# Reading a rubrerythrin surface, one substitution at a time

Among the many acidic side chains at this site sits an arginine, a rare positive charge that a binder can meet with an acid of its own. The target is a bacterial rubrerythrin diiron-binding domain-containing protein. Rubrerythrins are non-heme iron proteins known for helping microbes cope with peroxide. The binder is a 65-residue minibinder that docks through two helices.

Target sequence: MQVFTANDIVEVAVRIEENGITFYNFAEKIAKTDDAKKLFVQLAEAEAAHKRIFEKLLSQIESYTPPESYAGEYTDYLRNYVDNNLIFTKEVMDKQLSKVTDTIGAFEFAMQRELDSVLYYHEIKNLVPAAQHETIEKIINEERKHYAMLVGMKKKYTC

Starting binder sequence: SRDERIAEYQEIMRYAEARMKQEIEEVREEYGPNSPEARRKIRAIQARYSRLKRIIYRTYARDLR

Co-folded model of the target and the binder:
Amino acid sequence: MQVFTANDIVEVAVRIEENGITFYNFAEKIAKTDDAKKLFVQLAEAEAAHKRIFEKLLSQIESYTPPESYAGEYTDYLRNYVDNNLIFTKEVMDKQLSKVTDTIGAFEFAMQRELDSVLYYHEIKNLVPAAQHETIEKIINEERKHYAMLVGMKKKYTC
Amino acid sequence: SRDERIAEYQEIMRYAEARMKQEIEEVREEYGPNSPEARRKIRAIQARYSRLKRIIYRTYARDLR
Repeated sequence: MQVFTANDIVEVAVRIEENGITFYNFAEKIAKTDDAKKLFVQLAEAEAAHKRIFEKLLSQIESYTPPESYAGEYTDYLRNYVDNNLIFTKEVMDKQLSKVTDTIGAFEFAMQRELDSVLYYHEIKNLVPAAQHETIEKIINEERKHYAMLVGMKKKYTC
Repeated sequence: SRDERIAEYQEIMRYAEARMKQEIEEVREEYGPNSPEARRKIRAIQARYSRLKRIIYRTYARDLR
């Protein structure tokens, strides 16, 4: 039986951040104003910083099996989460990106991405060693700030 | 402030509900709306979001009292 580990969870986090970099680079290219382009570049850089943090965690985590209430609880649970969530799968993300054609659409898709990341990182915080919890909480708070920045920028375009 | 944190909580919870409904609809499209496979997967999705909502609630519990 395959043992589910914290490495699997953190590998998903790395993929989320990789897809975020790809999205924000795309959003920068389609944005029509300098301030939107600058925000998307800033957010791509932030996602790259988060990716490096998760890659460091991945290199530090040896076999760690999170405690389960029953056997297989997290293996099937997170497999279904990853398989069914658009931010984790590049092919599904690319299909969704084909629908993003303008700056407002880019903000709306970005806002969804930031909140999806917040949900995932809340979900997994307790599935990694306690030593890593503060780092994940800091990333959660940063993703919420990214969401707020996107909301504010979108309001400038829709007023 | 407490009011700002309550608004954050409400927004995240609304978002979680919307995402759950979207995932359920995707299962229905892939496996058929009433297949035994769809029902099993939908129950798993509902259980996951119920747990996630409890985790988020605990994060904001002091603000919600």

That arginine is the target's Arg144, and the acids around the site include Glu73, Asp76, Asp116, Glu123 and Glu137. In the starting design, the binder's Glu8 pairs with Arg144 and its Arg19 pairs with Asp116. Between these charges lies a greasier strip around the target's Leu115, Leu119 and His122. The structures are models, and the binding outcomes are computed from how a model scores each interface; nothing here has been measured.

## Helix 2 over Leu119 and Tyr77

Trial 1. Problem: Binder residue Leu52, on helix 2, packs against the target's Leu119 and Glu123. What does Leu52→Ala do to that contact?

Solution: The substitution is predicted to weaken binding, so the current lead stays as it is. Ala52 no longer holds any lasting contact with the target. The likely reason is size: alanine is too short to fill the space that leucine occupied beside Leu119.

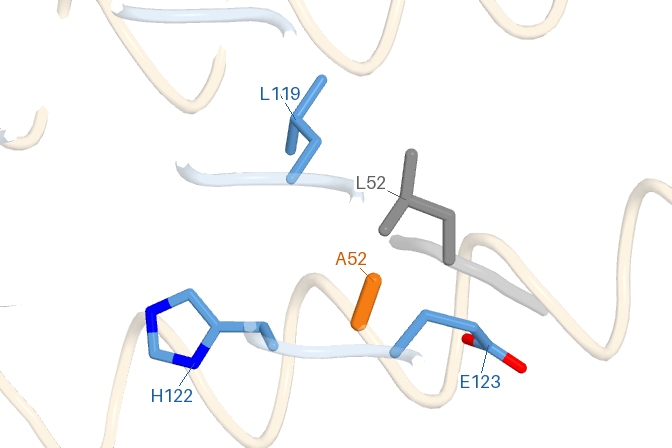
Leu52→Ala near the target's Leu119, His122 and Glu123, with the old side chain in gray, the new one in orange and the target's residues in blue. Only one of the repeated predictions is pictured each time, with dashes for its possible hydrogen bonds; the text follows the consensus of the predictions, so the two can differ.

Trial 2. Problem: Also on helix 2, the binder's Arg48 lies against two target tyrosines, Tyr77 and Tyr81. Can a purely greasy side chain, Arg48→Leu, do the same job?

Solution: Predicted affinity is far lower, and the substitution is dropped. The model cannot settle on a reliable arrangement of the complex, so there are no new contacts to read. Leucine is shorter and uncharged, and losing arginine's positive charge on such an acidic surface probably hurts.

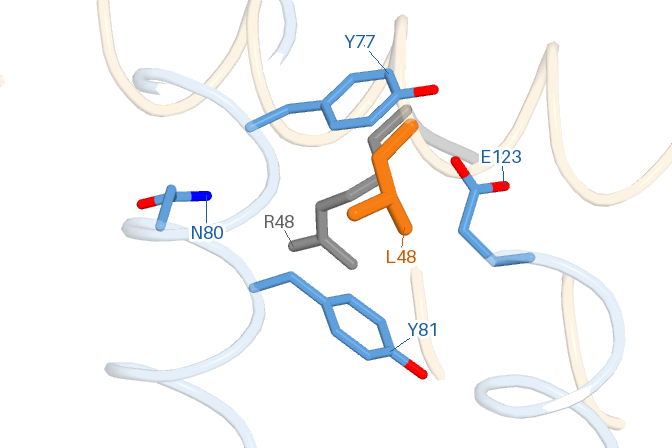
Arg48→Leu near the target's Tyr77, Asn80, Tyr81 and Glu123.

## From Tyr147 to His122 and Asp116

Trial 3. Problem: On helix 1, the binder's Glu11 hydrogen-bonds to the target's Tyr147 and packs on it, while Ile12 only lightly grazes Leu115, Val118 and Leu119. How does the pair Glu11→Ala/Ile12→Val fare?

Solution: Predicted binding is essentially unchanged, and the current lead is kept. Ala11 still rests on Tyr147 without the hydrogen bond, and Val12 still grazes Leu115 and Leu119. The binder's Asp63 gains a salt bridge with Arg144, which may offset the lost hydrogen bond.

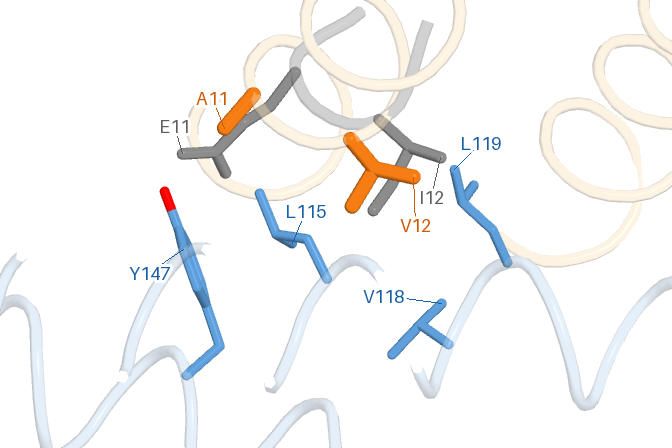
Glu11→Ala/Ile12→Val near the target's Leu115, Val118, Leu119 and Tyr147.

Trial 4. Problem: The binder's Ile56, on helix 2, packs against the target's His122. Does the contact survive Ile56→Pro?

Solution: The contact survives, yet the modelled interaction gets weaker and the substitution is not carried forward. Pro56 still packs on His122, but Glu11 stops packing on Tyr147. Proline fits poorly inside a helix, so the cost probably lies in the binder's shape more than in the contact itself.

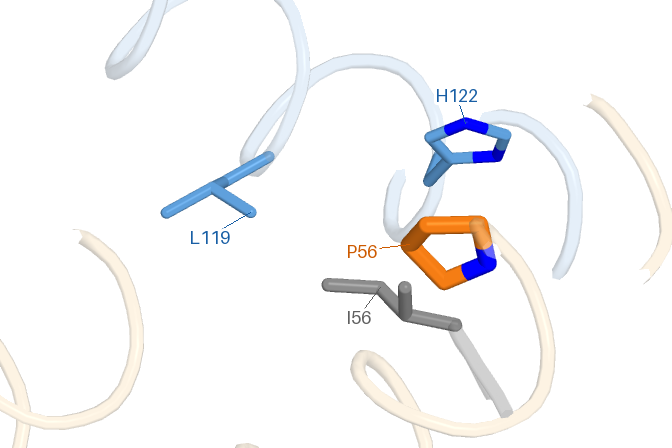
Ile56→Pro near the target's Leu119 and His122.

Trial 5. Problem: The binder's Arg19 forms a salt bridge with the target's Asp116, and Leu52 packs on Leu119 and Glu123. What follows from Arg19→Asp/Leu52→Thr?

Solution: A large predicted loss follows, and the current lead stands. No dependable model of the complex emerges. Asp19 would set a negative charge near the negative Asp116, a plausible source of repulsion, though the pair leaves the share of each substitution unknown.

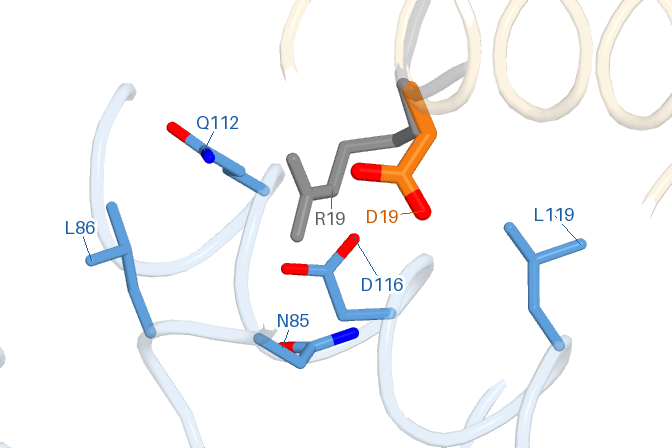
Arg19→Asp, laid onto the earlier design's pose, near the target's Asn85, Leu86, Gln112, Asp116 and Leu119.

## The Tyr77 face and the Arg144 end

Trial 6. Problem: Arg48 lies on the target's Tyr77 and Tyr81, and Ile56 on His122. Can an aromatic ring and a positive charge take over, as Arg48→Tyr/Ile56→Lys?

Solution: The pair is predicted to weaken binding severely, and neither substitution is kept. Again the model offers no trustworthy placement. Position 48 loses its positive charge while a greasy contact at 56 gains one; either change could contribute, and the trial cannot separate them.

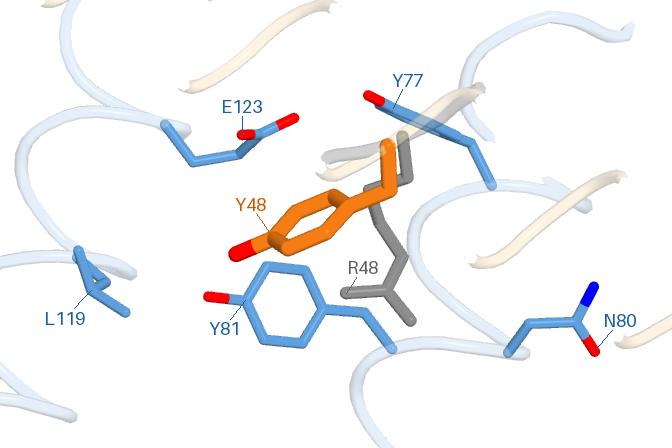
Arg48→Tyr, laid onto the earlier design's pose, near the target's Tyr77, Asn80, Tyr81, Leu119 and Glu123.

Trial 7. Problem: The binder's Glu23, on helix 1, has no lasting target contact, while Leu52 packs on Leu119 and Glu123. Do bulkier, greasier side chains help, as Glu23→Leu/Leu52→Phe?

Solution: Predicted affinity is lower, and the current lead is unchanged. Leu23 now packs on the target's Tyr77 and Asn80, and Phe52 on Leu119 and His122. Elsewhere, however, Glu8 loses its salt bridge with Arg144 and Ala16 its packing on Leu119, which may outweigh those gains.

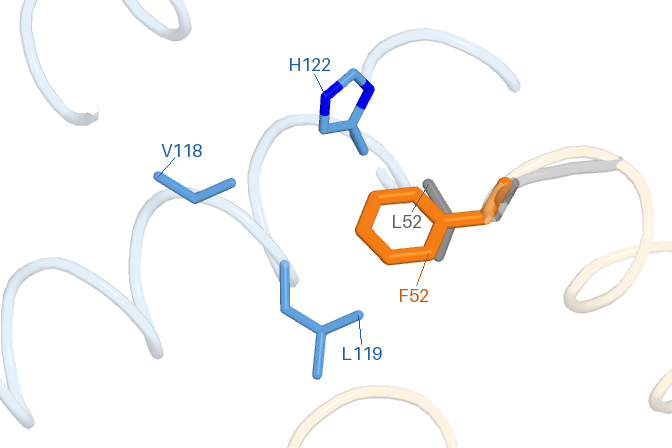
Leu52→Phe, with the old binder laid onto the new pose, near the target's Val118, Leu119 and His122.

Trial 8. Problem: The binder's Glu8 pairs with the target's Arg144, and Glu11 hydrogen-bonds to and packs on Tyr147. What does Glu8→Asp/Glu11→Pro change?

Solution: The pair brings a predicted loss and is set aside. Asp8 makes no lasting contact, while Pro11 still packs on Tyr147. Ile12 gains packing on Val118, and Asp63 a salt bridge with Arg144, but these do not rescue the design. Aspartate keeps the charge on a shorter side chain, which may explain the lost Arg144 pairing.

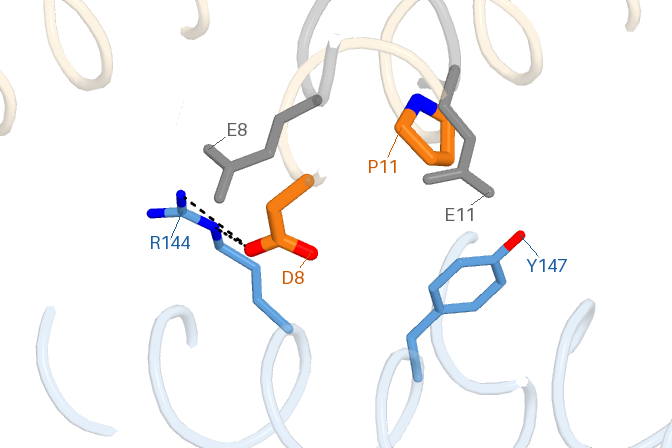
Glu8→Asp/Glu11→Pro near the target's Arg144 and Tyr147.

Trial 9. Problem: The binder's Ala16 packs on the target's Leu119, and Glu23 has no lasting contact. Is more bulk useful here, as Ala16→Leu/Glu23→Trp?

Solution: The modelled interaction gets weaker, so the current lead remains. Leu16 still packs on Leu119, Trp23 reaches Asp76, Tyr77 and Asn80, and Arg19 gains packing on Asn84. The listed contacts increase, so they do not explain the loss.

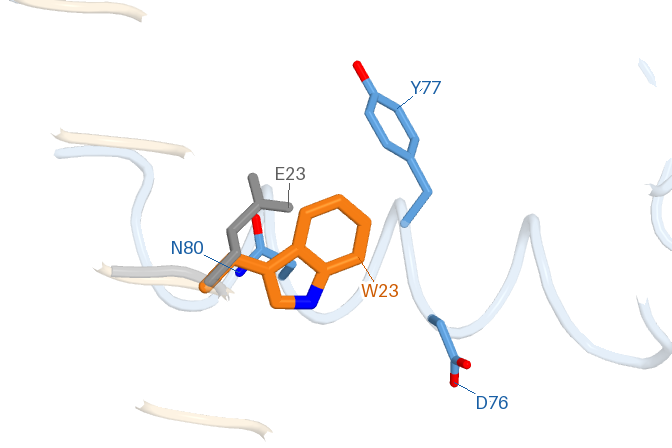
Glu23→Trp, with the old binder laid onto the new pose, near the target's Asp76, Tyr77 and Asn80.

Trial 10. Problem: Two binder arginines are replaced together: Arg19, paired with the target's Asp116, and Arg48, packed on Tyr77 and Tyr81. How does Arg19→Tyr/Arg48→Glu compare?

Solution: Predicted affinity is much lower, and both arginines stay. The complex cannot be modelled with confidence. Together the substitutions remove two positive charges and add a negative one, a poor match for an acidic surface, though the individual contributions remain unknown.

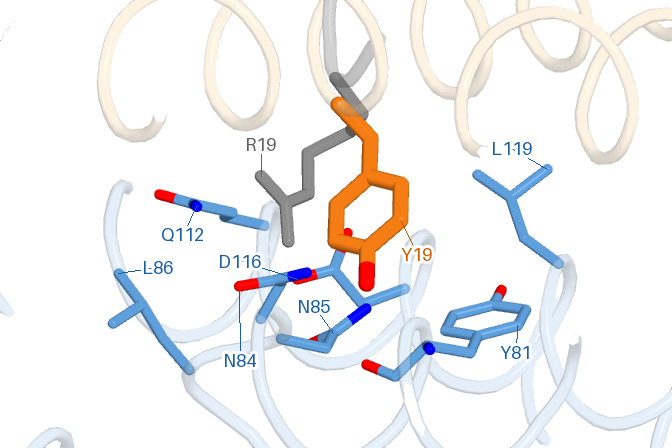
Arg19→Tyr, laid onto the earlier design's pose, near the target's Tyr81, Asn84, Asn85, Leu86, Gln112, Asp116 and Leu119.

## Helix 1 along Leu115 and Tyr147

Trial 11. Problem: The binder's Ile12 makes only light contact with the target's Leu115, Val118 and Leu119. Does trimming it, Ile12→Ala, matter?

Solution: It matters greatly in the prediction: binding is expected to be far weaker, and Ile12 is retained. No reliable pose remains to show why. Such faint contacts do not account for so large a drop, though lost greasy bulk may play a part.

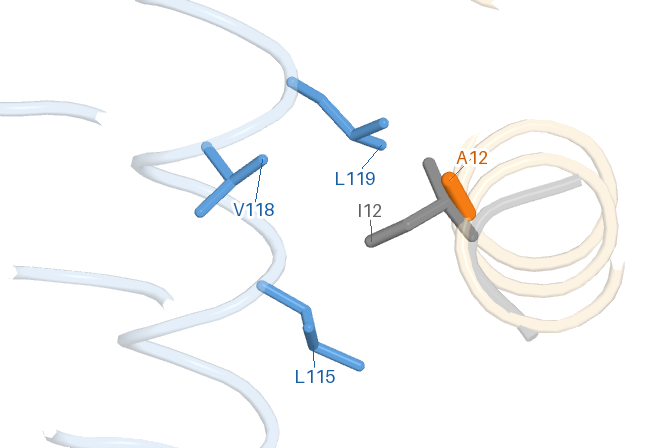
Ile12→Ala, laid onto the earlier design's pose, near the target's Leu115, Val118 and Leu119.

Trial 12. Problem: Glu11 hydrogen-bonds to and packs on the target's Tyr147. Can a large aromatic, Glu11→Trp, stack up better there?

Solution: A large predicted loss is the answer, and the current lead keeps Glu11. The model finds no convincing arrangement for the complex. Tryptophan is much bigger than glutamate, so crowding is a reasonable suspicion, but no contacts are available to confirm it.

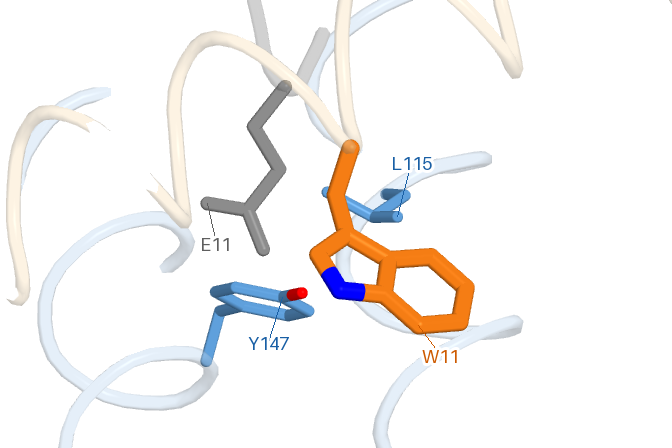
Glu11→Trp near the target's Leu115 and Tyr147.

Trial 13. Problem: The same tryptophan returns with a second aromatic: Glu11→Trp/Arg48→Phe. The old residues touch Tyr147 and the Tyr77–Tyr81 pair, respectively. Does the combination behave differently?

Solution: It does not; binding is again predicted to be far weaker, and nothing is carried forward. With no dependable pose, the contacts are silent. Trp11 alone already fares badly, and Phe48 also gives up arginine's positive charge.

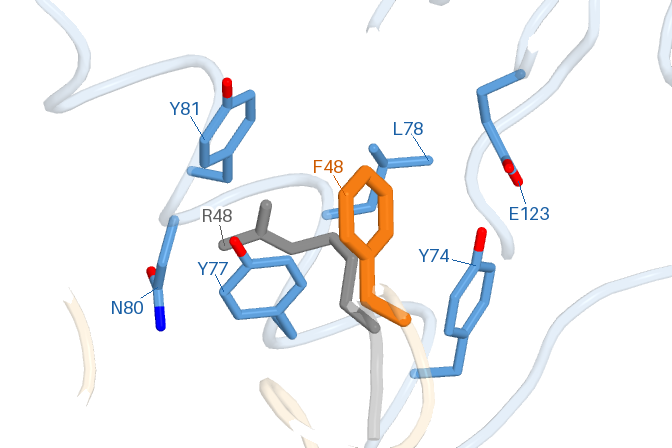
Arg48→Phe near the target's Tyr74, Tyr77, Leu78, Asn80, Tyr81 and Glu123.

## Asp116 and the Arg144 end

Trial 14. Problem: The binder's Tyr15 packs on Gln112, Leu115, Asp116 and Leu119, with hydrogen bonds to Asp116 and to the backbone of Gln112. Asp63, near the end of helix 2, has no lasting contact. What does Tyr15→Arg/Asp63→Glu offer?

Solution: The pair is predicted to strengthen binding and becomes the current lead. Arg15 packs on Leu115 and forms a salt bridge with Asp116, while Glu63 forms one with Arg144. Ile12 gains packing on Leu119, but Arg19 loses its Asp116 pairing. Opposite charges meeting at both ends probably help, with the credit undivided.

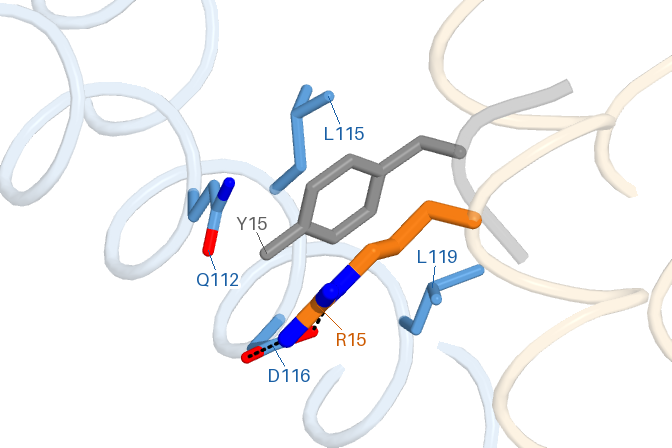
Tyr15→Arg near the target's Gln112, Leu115, Asp116 and Leu119.

Trial 15. Problem: The binder's Thr59, on helix 2, lightly touches the target's His122 and Arg144. What does a longer, charged side chain do, as Thr59→Lys?

Solution: Predicted affinity is higher, and Lys59 joins the current lead. It packs on His122 and Arg144, forms a salt bridge with Glu137 and hydrogen-bonds to Asn141. Packing on His122 also passes from Ile55 to Ile56. The Glu137 pairing probably outweighs the cost of sitting near the like-charged Arg144.

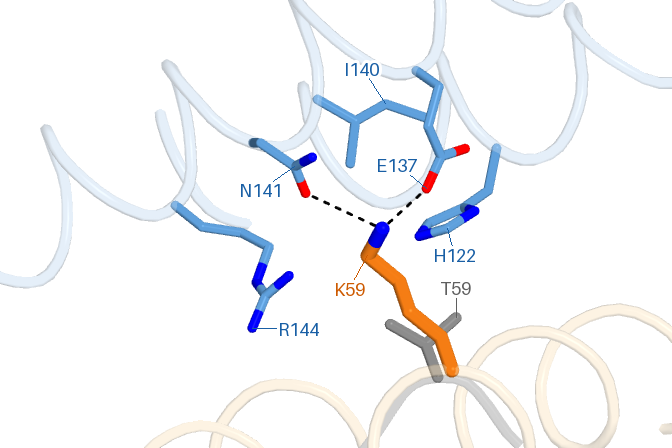
Thr59→Lys near the target's His122, Glu137, Ile140, Asn141 and Arg144.

## The Tyr70 loop, Glu73 and back to His122

Trial 16. Problem: In the current lead, Glu11 only grazes the target's Leu115 and Tyr147, and Ala44, on helix 2, packs on Tyr70. What happens with Glu11→Ala/Ala44→Asn?

Solution: There is a predicted gain, and both substitutions are carried forward. Ala11 grazes the same two residues and Asn44 still packs on Tyr70. The visible change is elsewhere: Arg19 regains its salt bridge with Asp116. That may contribute, but the contacts at the substituted positions do not explain the gain.

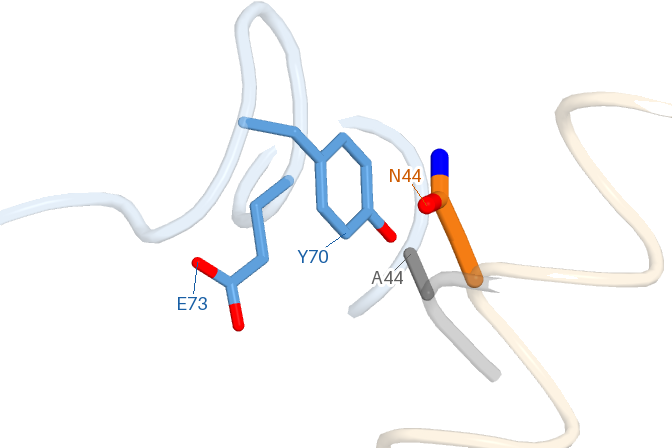
Ala44→Asn near the target's Tyr70 and Glu73.

Trial 17. Problem: The binder's Glu8 packs on Arg144 and Tyr147 and pairs with Arg144, while Arg51 forms a salt bridge with the target's Glu73. Can the interface absorb Glu8→Lys/Arg51→Phe?

Solution: The prediction says no, by a wide margin, and the current lead holds. No reliable pose is found. Lys8 would put a positive charge near Arg144, and Phe51 cannot pair with Glu73, so lost charge matching is a likely cause.

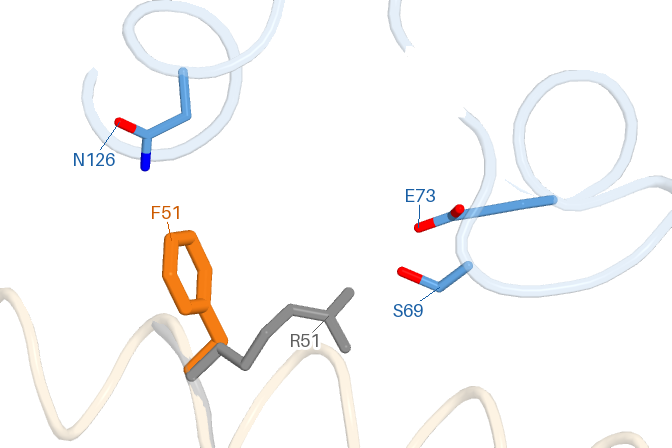
Arg51→Phe, laid onto the earlier design's pose, near the target's Ser69, Glu73 and Asn126.

Trial 18. Problem: Arg15 now packs on Gln112, Leu115 and Leu119 and pairs with Asp116; Arg51 pairs with Glu73. How do an aromatic and a gentler swap compare, as Arg15→Phe/Arg51→Lys?

Solution: The modelled interaction gets much weaker, and both arginines remain. Phe15 packs on Gln112, Leu115, Asp116 and Leu119 but cannot form the salt bridge, and Lys51 holds no lasting contact. Gln22 also loses a hydrogen bond to Asn84, and Leu52 its packing on Leu119. Losing two charge pairings probably costs more than the ring's packing returns.

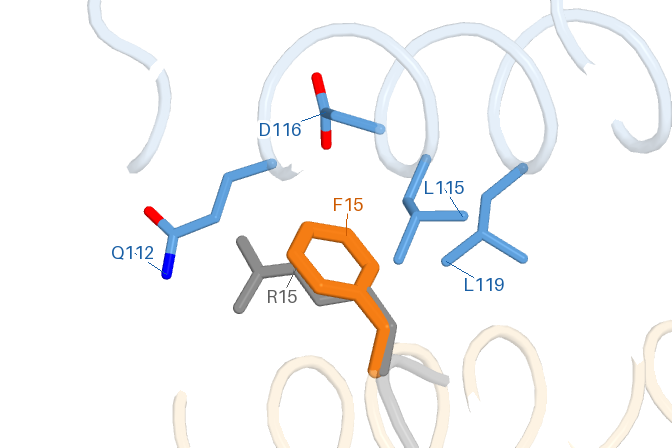
Arg15→Phe near the target's Gln112, Leu115, Asp116 and Leu119.

Trial 19. Problem: Ile56 packs on the target's His122. Does the branching of the side chain matter, as Ile56→Leu?

Solution: Hardly at all: predicted affinity is about level, and the current lead keeps Ile56. Leu56 packs on His122 too, and Ile12 gains packing on Val118. The two side chains have the same size and greasy character, which fits the flat result.

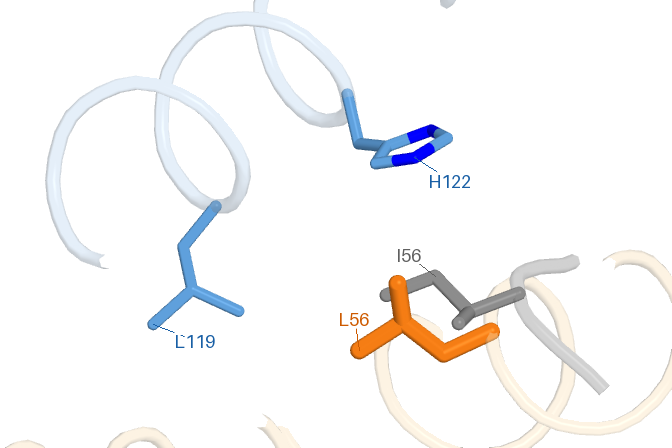
Ile56→Leu near the target's Leu119 and His122.

The best design is therefore the lead set in trial 16, carrying Glu11→Ala, Tyr15→Arg, Ala44→Asn, Thr59→Lys and Asp63→Glu. Its binding is predicted to be far stronger than that of the starting design.

Final binder sequence: SRDERIAEYQAIMRRAEARMKQEIEEVREEYGPNSPEARRKIRNIQARYSRLKRIIYRKYARELR

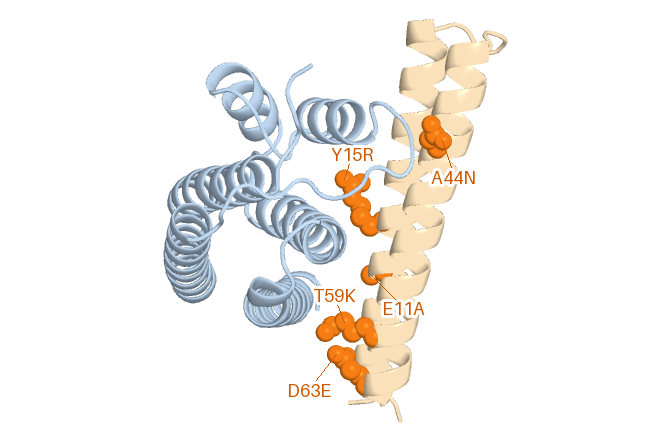
The whole final complex, with the target in pale blue, the binder in pale orange and the side chains that differ from the start as orange spheres.

## What this target wants from a binder

The predictions favor matching charge with charge. Arginines at binder positions 15 and 19 suit the target's Asp116, Arg51 suits Glu73, and Lys59 reaches Glu137. Lys59 has the clearest support, because it was tried alone. Arg48 also looks essential: leucine alone fails badly there, and tyrosine, phenylalanine and glutamate fail in pairs. At the other end, glutamates at positions 8 and 63 answer Arg144, though both were tested only alongside other substitutions.

Between the charges, the predictions favor greasy side chains of moderate size. Leu52 covers Leu119, and alanine is too small for the role; threonine and phenylalanine also lose, but in pairs. Position 56 accepts isoleucine or leucine against His122, while proline is best avoided. Ile12 matters more than its light contacts suggest.

Position 11 tolerates alanine beside Tyr147, but tryptophan is a poor choice. Extra greasy bulk at position 23 appears only in losing pairs, so caution there is reasonable but unproven. Asn44 belongs to a winning pair, and its own value is still open.